# Fitting a nanobody to 5-hydroxyisourate hydrolase

This site on 5-hydroxyisourate hydrolase, from the Terrabacteria group, posed a problem of mixed chemistry. Its strands and loops set leucines and valines beside histidines and charged side chains, so a nanobody had to cover nonpolar surface without leaving buried polar groups unpaired. All structures and binding outcomes here came from computation, not measurement.

Target: MARATLSTHVLDTTNGVPAVGVEVALYSNGTLAAKGTTGTDGRVARLGEDHEPGTYRLVFDVGGYFRSRQLDTFFGSVTLEVRLRDGHQHIPLLVSRYGVVSYLGS

Starting nanobody: DVQLVESGGGLVQAGGSLRLSCAASGFTFSSQDMYWGRQAPGKGREWVSGIYIVGGIKAYASSVKGRFTISRDNAKNTLYLQMNNLKPEDTALYYCARDGDYYSPDGDPYYWGQGTQVTVSS

The two are predicted to dock like this:
Amino acid sequence: MARATLSTHVLDTTNGVPAVGVEVALYSNGTLAAKGTTGTDGRVARLGEDHEPGTYRLVFDVGGYFRSRQLDTFFGSVTLEVRLRDGHQHIPLLVSRYGVVSYLGS
Amino acid sequence: DVQLVESGGGLVQAGGSLRLSCAASGFTFSSQDMYWGRQAPGKGREWVSGIYIVGGIKAYASSVKGRFTISRDNAKNTLYLQMNNLKPEDTALYYCARDGDYYSPDGDPYYWGQGTQVTVSS
Repeated sequence: MARATLSTHVLDTTNGVPAVGVEVALYSNGTLAAKGTTGTDGRVARLGEDHEPGTYRLVFDVGGYFRSRQLDTFFGSVTLEVRLRDGHQHIPLLVSRYGVVSYLGS
Repeated sequence: DVQLVESGGGLVQAGGSLRLSCAASGFTFSSQDMYWGRQAPGKGREWVSGIYIVGGIKAYASSVKGRFTISRDNAKNTLYLQMNNLKPEDTALYYCARDGDYYSPDGDPYYWGQGTQVTVSS
């Protein structure tokens, strides 16, 4: 049985801190599959339950995060189209007011 | 097998400095985001700092930013934490960590080392 799991870690590179309180949503074909909010270490350790492998859209409310801190940002949200595979995928997001980097973690 | 072995802890006066080291083995060190955490008596474990493989980016908990510096030496498979201007509230067991895998018991997102004790006297 192929089962995919997903975690993320959001870092605020403008301030050099974990990005706490970032809303994160996972969509399958436009339907919400899971959502979570980053904790004190900037992590959503498990976004939802097990998912079927396939293509998903992972959405981070970066604009909401910076707005709550009264900081300007270029971004409203950041969306990654990802292919979840059997097993666990960790997808960090390093975000500043004007830049973003994401990668597949280990 | 993954091993993370911390050293460099000790007793230090407030305002002093210490440098912690973490020797890593059993995995490709240069490919891993690495972290420091700490646990004060009677408290939960707190994330302290991280160093990220993309861009050499570093991050710190607000309570230590400006005083602590994380670094790594990939040739030596070693992670460091330089701690300056230490305060009594920095007293804790300090742990080196990497990201955990999905199969970790209890869903812990980190693999932790054994820790090294830092005690800051007033």

Numbering is sequential along each chain, not by an antibody scheme. Residues belong to the nanobody unless marked as the target's. Each design was built on and compared with the incumbent, the best design so far.

## 1. Y52F, G100M and Y102A

Y52 in CDR2 lay against target H9 and L11. In CDR3, Y102 met target H88, while G100 had no regular partner. Together the edits were predicted to impair binding severely. No reliable pose emerged to show which was responsible.

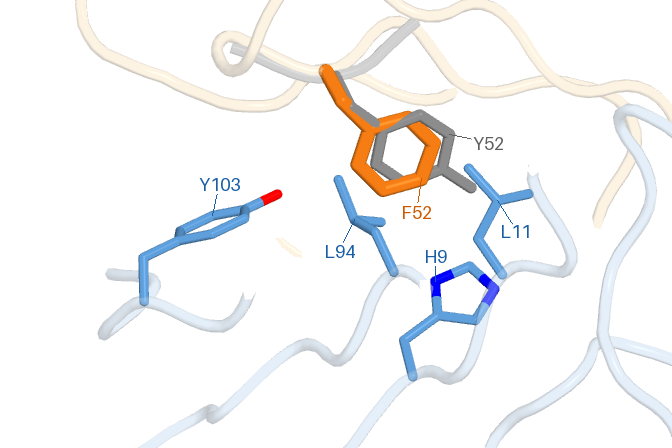
Y52F near target H9, L11, L94 and Y103, with the old side chain gray, the new one orange and target residues blue. The close-ups each come from a single predicted structure, whose polar contacts are dashed; a bond that most other predictions lack is treated as absent in the text.

## 2. Y52F

This edit removed only the hydroxyl from the ring facing target H9 and L11. It was predicted to improve binding and was carried forward. F52 kept both contacts, and framework K65 gained one with target G16. The partly nonpolar patch probably suited a ring with no hydroxyl to desolvate.

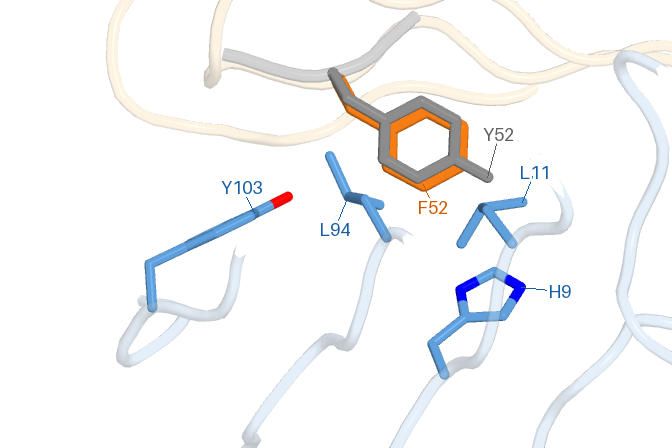
Y52F beside target H9, L11, L94 and Y103.

## 3. Y110R

Y110 in CDR3 hydrogen-bonded to target D41 and R43 and rested against the latter. Arginine was predicted to impair binding. R110 found no lasting partner, and Y35 and F52 lost their packing against target H9, although D99 gained hydrogen bonds to target H9 and H90. Losing the ring plausibly loosened the interface, and target R43 may have repelled the new charge.

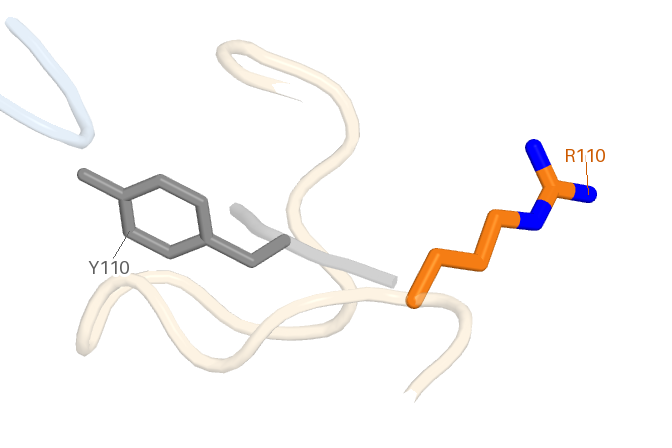
Y110R, with the earlier binder laid onto the new pose.

## 4. D99G

Glycine removed the CDR3 carboxylate that formed a salt bridge with target R43. Predicted binding was greatly impaired, and the complex could not be modelled with confidence. As a lone edit, this suggested that the charge pair was an anchor, though added backbone flexibility may also have mattered.

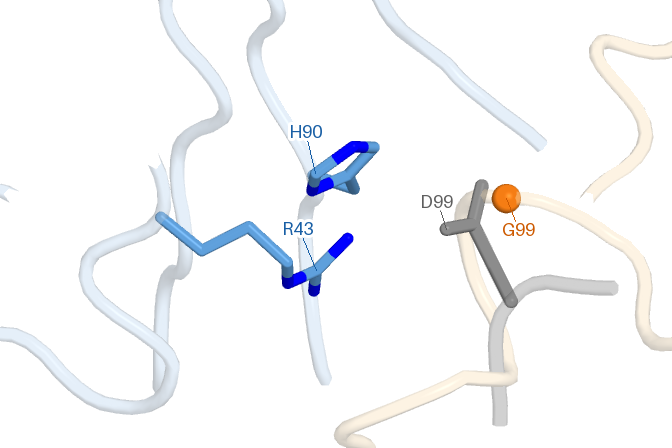
D99G with target R43 and H90.

## 5. I53M, A59T and Y102H

In CDR2, I53 touched target Y103 and A59 touched target V17. Y102 hydrogen-bonded to target R43 and leaned on target A45 and H88. The combination was predicted to impair binding sharply. M53 kept its partner and T59 added target L11 and G16, but H102 disengaged. Extra contact at 59 may have meant crowding, though no edit was isolated.

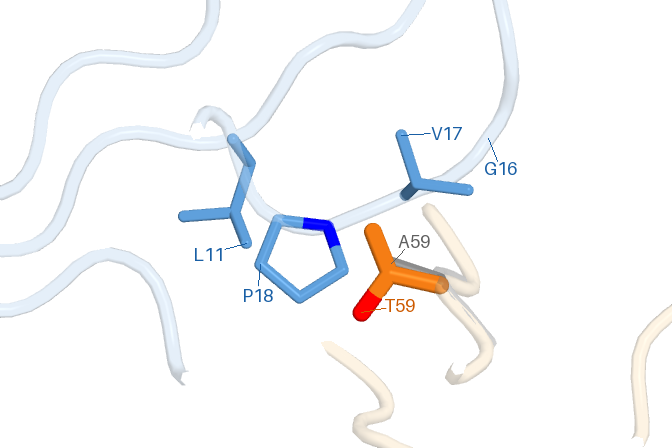
A59T among target L11, G16, V17 and P18.

## 6. I53V and Y103V

Both edits shortened side chains: I53 lay on target Y103, and the nanobody's own Y103, in CDR3, lay on target G87. A large impairment of binding was predicted. V53 only grazed its partner and V103 had none, so lost packing at either position was a plausible cause.

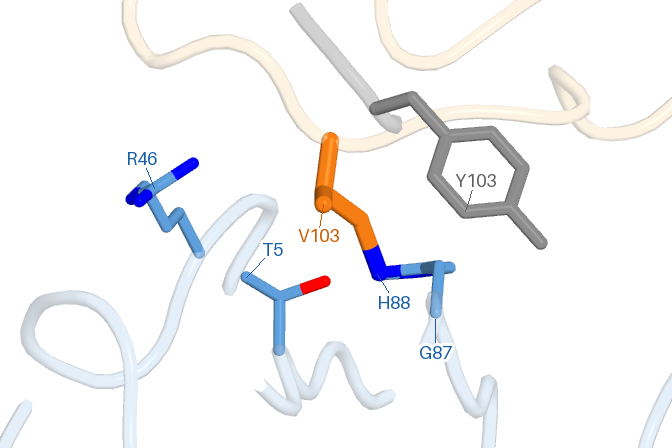
Nanobody Y103V near target T5, R46, G87 and H88.

## 7. Y102S and P105G

Y102 spanned target R43, A45 and H88, whereas P105 merely brushed target R46. Predicted binding was essentially unchanged, and the incumbent stayed. S102 hydrogen-bonded to target H88, and G105 made no persistent contact. The ring at 102 thus seemed dispensable, perhaps because the new bond compensated.

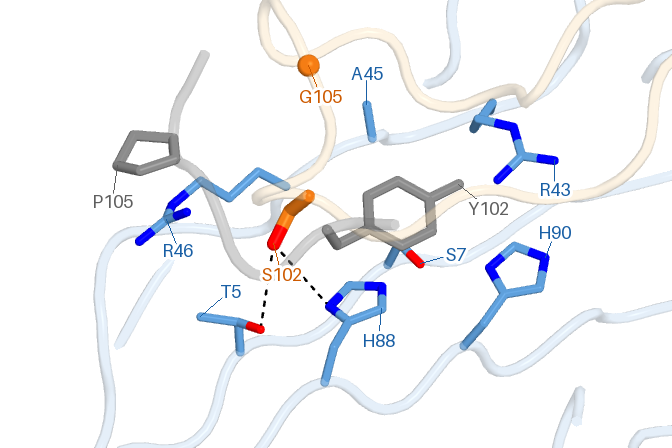
Y102S and P105G near target R43, A45, R46 and H88.

## 8. F52L and A59L

Leucine replaced both F52, on target H9 and L11, and the small A59, on target V17. The pair was predicted to impair binding heavily and gave no dependable pose. Leucine may have lacked the flat face useful at 52, or been too bulky at 59.

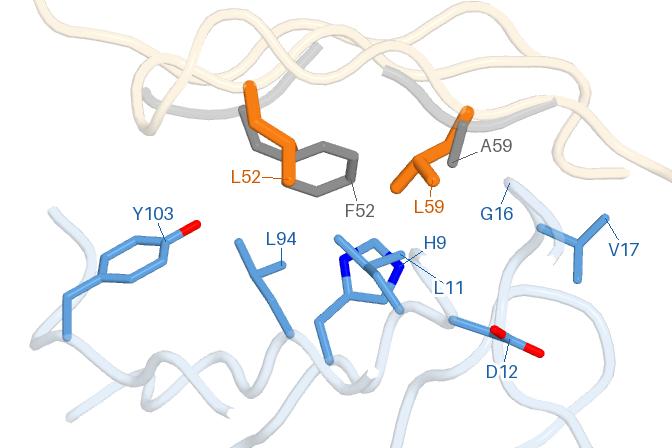
F52L and A59L with target H9, L11, G16 and V17.

## 9. F52L and V54F

This design moved an aromatic ring along CDR2, from 52, facing target H9 and L11, to 54, facing target V101 and Y103. Binding was predicted to be far weaker. With no trustworthy pose, the cause stayed open, but F52L was shared with the previous design.

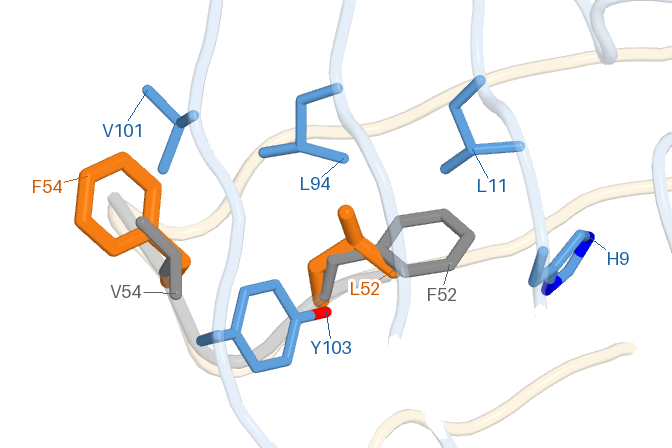
F52L and V54F near target H9, L11, V101 and Y103.

## 10. S31K, F52Y and G100R

Positive charges replaced S31 in CDR1, which skimmed target S106, and the unengaged G100. The ring on target H9 and L11 also regained its hydroxyl. These edits were predicted to impair binding badly, leaving the pose uncertain. Reversing design 2 probably contributed, but the charges could not be judged separately.

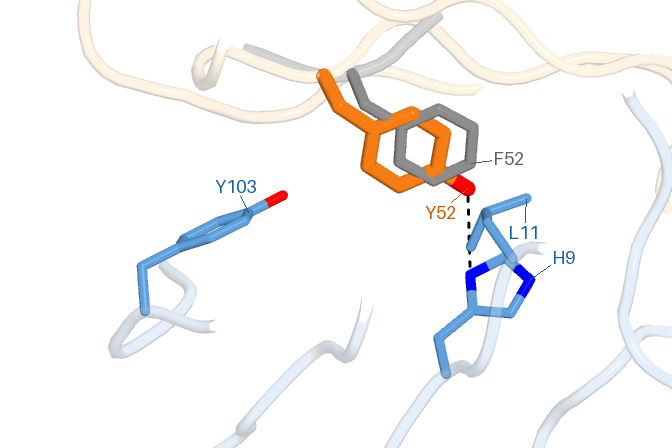
F52Y beside target H9, L11 and Y103.

## 11. V54W and D99Q

V54, against target V101 and Y103, was enlarged, and D99, paired with target R43, was neutralized. Modelled binding fell steeply, with no credible pose. Glutamine can hydrogen-bond but cannot form a salt bridge, so this result, like design 4, was consistent with a need for charge at 99.

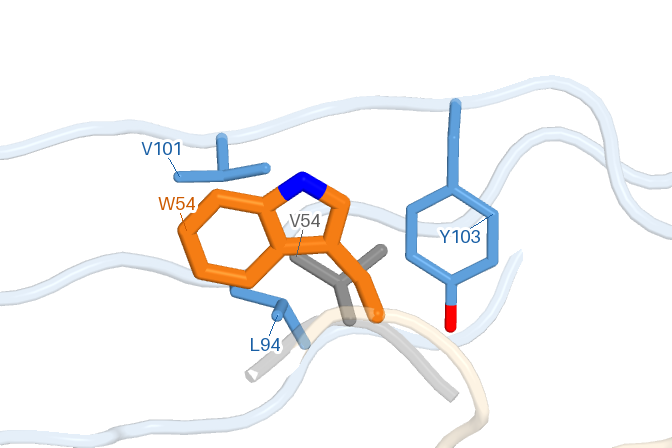
V54W with target L94, V101 and Y103.

## 12. S31K, Y103V and P109G

S31 skimmed target S106, while in CDR3 Y103 met target G87 and P109 met target A45. The design was predicted to improve binding and became the incumbent. The backbones of K31 and G109 hydrogen-bonded to target S106 and R43 respectively, and Y110 added packing against target D41. V103 had no stable contact, and I57 and K65 each lost one.

Removing proline may have let CDR3 settle closer, although the credit belonged to the three edits jointly. Tolerance of Y103V here cast suspicion on I53V in design 6.

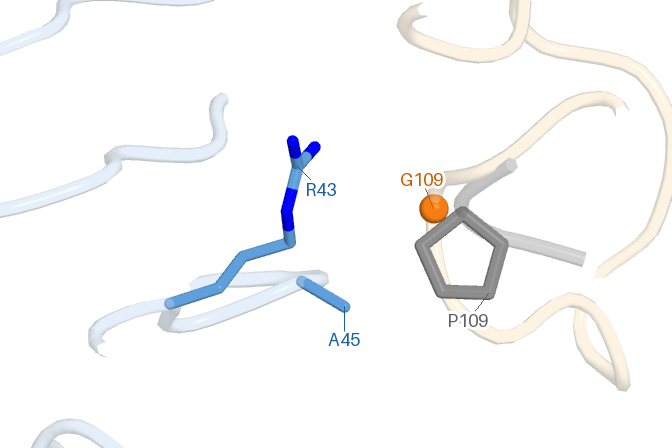
P109G beside target R43 and A45.

## 13. Y102N and Y110A

Two CDR3 rings were removed: Y102 from target H88, and Y110 from target D41 and R43. This was predicted to impair binding substantially. N102 only brushed target R43 and A45, A110 held nothing, and G109 lost its backbone bond. Given designs 3 and 7, position 110 was the likelier cause.

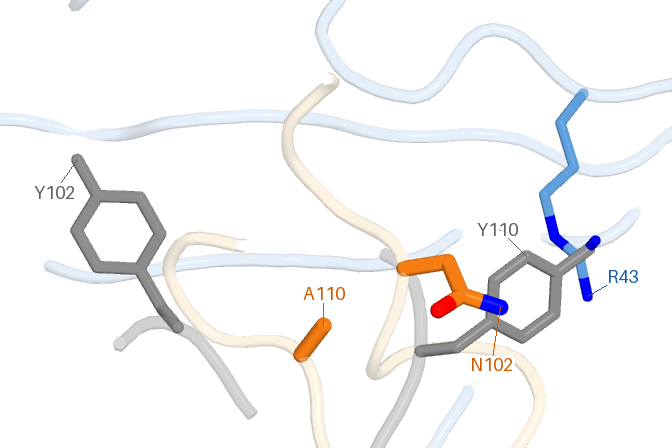
Y102N and Y110A near target R43, with the earlier binder laid onto the new pose.

## 14. V54E and Y110R

Charges replaced V54, on target L94, V101 and Y103, and Y110, on target D41 and R43. The prediction was severely impaired binding, without a convincing pose. Y110R had already been unfavorable alone, and a carboxylate against nonpolar surface probably added a desolvation cost.

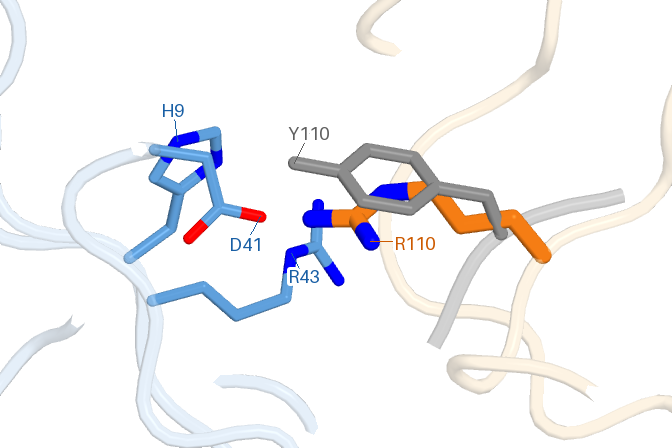
Y110R near target H9, D41 and R43, with the variant laid onto the earlier pose.

## 15. Y35V and F52S

Y35 in CDR1 hydrogen-bonded to target H9 and R43, and F52 covered target H9 and L11. Shrinking both was predicted to impair binding greatly. The pose shifted: V35 lost contact, S52 barely reached target L94 and Y103, and the K31 and G109 backbone bonds disappeared. The two rings may jointly have positioned the nanobody around target H9.

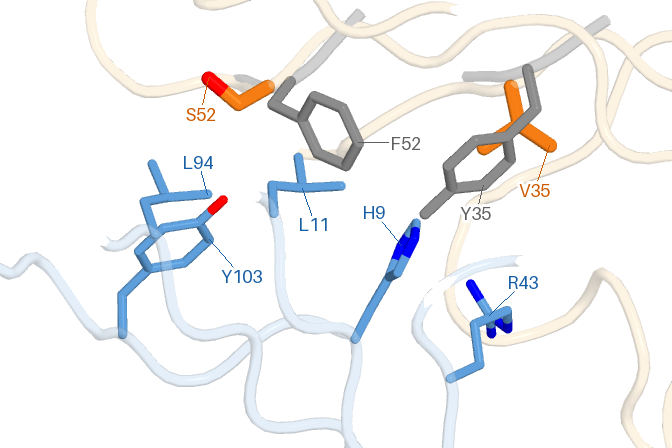
Y35V and F52S with target H9, L11, R43, L94 and Y103.

## 16. F52Y

The hydroxyl alone was restored to the ring on target H9 and L11. It was predicted to impair binding. Y52 kept both partners, but Y35 no longer packed against target H9. This agreed with design 2 and suggested that the hydroxyl fitted its surroundings poorly.

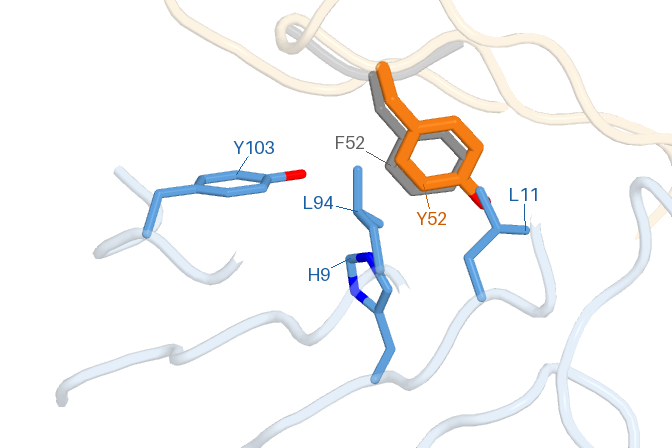
F52Y near target H9, L11, L94 and Y103.

## 17. V54W and G100A

V54 sat against target L94, V101 and Y103, while G100 still lacked a partner. Enlarging both was predicted to improve binding, and both edits were kept. W54 met the same three residues, and A100 grazed target H88. Elsewhere, K65, V103 and P105 gained packing against target G16, H88 and R46 respectively.

The indole may have covered the nonpolar patch more fully, or alanine may have steadied CDR3. Either way, D99Q became the likelier liability in design 11.

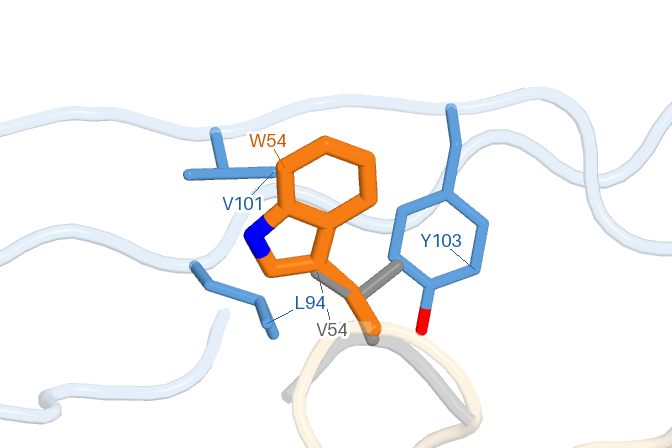
V54W against target L94, V101 and Y103.

## 18. D33E, F52D and S104G

D33 in CDR1 hydrogen-bonded to target Y103, F52 covered target H9 and L11, and S104 in CDR3 lightly touched target R46. Binding was predicted to be drastically impaired, and no firm pose resulted. Aspartate beside target L11 was a reasonable suspect, though the other edits were not cleared.

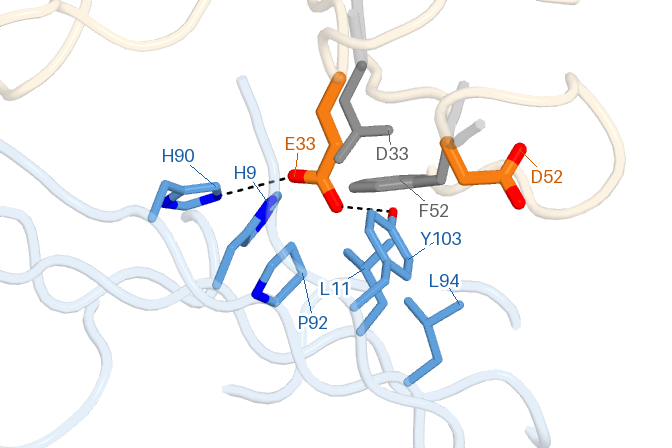
D33E and F52D among target H9, L11, H90, P92, L94 and Y103.

## 19. V103I

V103 rested on target A45 and H88, with a backbone hydrogen bond to target R46. One more carbon left predicted binding about the same, so the edit was not kept. I103 added packing against target T5 and R46 while P105 lost its packing on the latter, apparently an even trade.

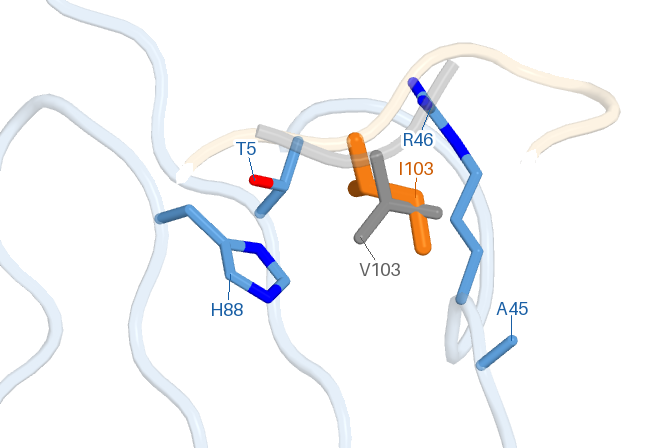
V103I with target T5, A45, R46 and H88.

## What the predictions favored

Design 17 was best overall and was predicted to bind far better than the start. It carried S31K, Y52F, V54W, G100A, Y103V and P109G.

Final nanobody: DVQLVESGGGLVQAGGSLRLSCAASGFTFSKQDMYWGRQAPGKGREWVSGIFIWGGIKAYASSVKGRFTISRDNAKNTLYLQMNNLKPEDTALYYCARDADYVSPDGDGYYWGQGTQVTVSS

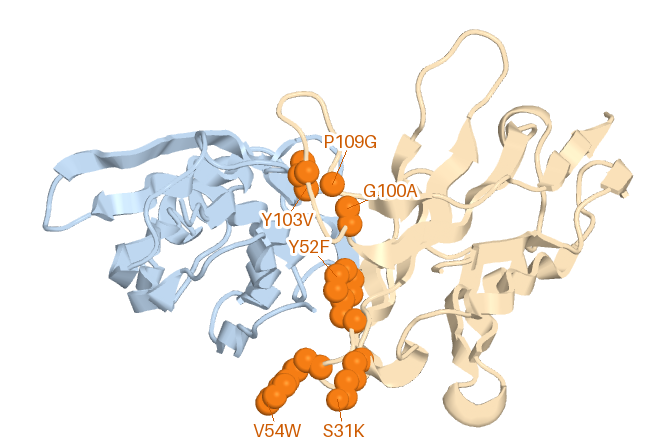
The final complex, with the target pale blue, the nanobody pale orange and side chains changed from the start as orange spheres.

On the nonpolar side, the predictions favored phenylalanine at 52 over target H9 and L11, and a hydrophobic residue at 54, with room for tryptophan, over target L94, V101 and Y103. On the polar side, they favored aspartate at 99 paired with target R43, and tyrosine at 110 bridging target D41 and R43. Single edits supported the choices at 52, 99 and 110. Support for Y35, I53, W54, a small residue at 59 and glycine at 109 came only from combinations, while 102, 103 and 105 tolerated some change.

The predictions argued against a hydroxyl at 52, losing the charge at 99 and replacing the tyrosine at 110. Less directly, they also argued against removing the ring at 52 or placing acids at 52 or 54.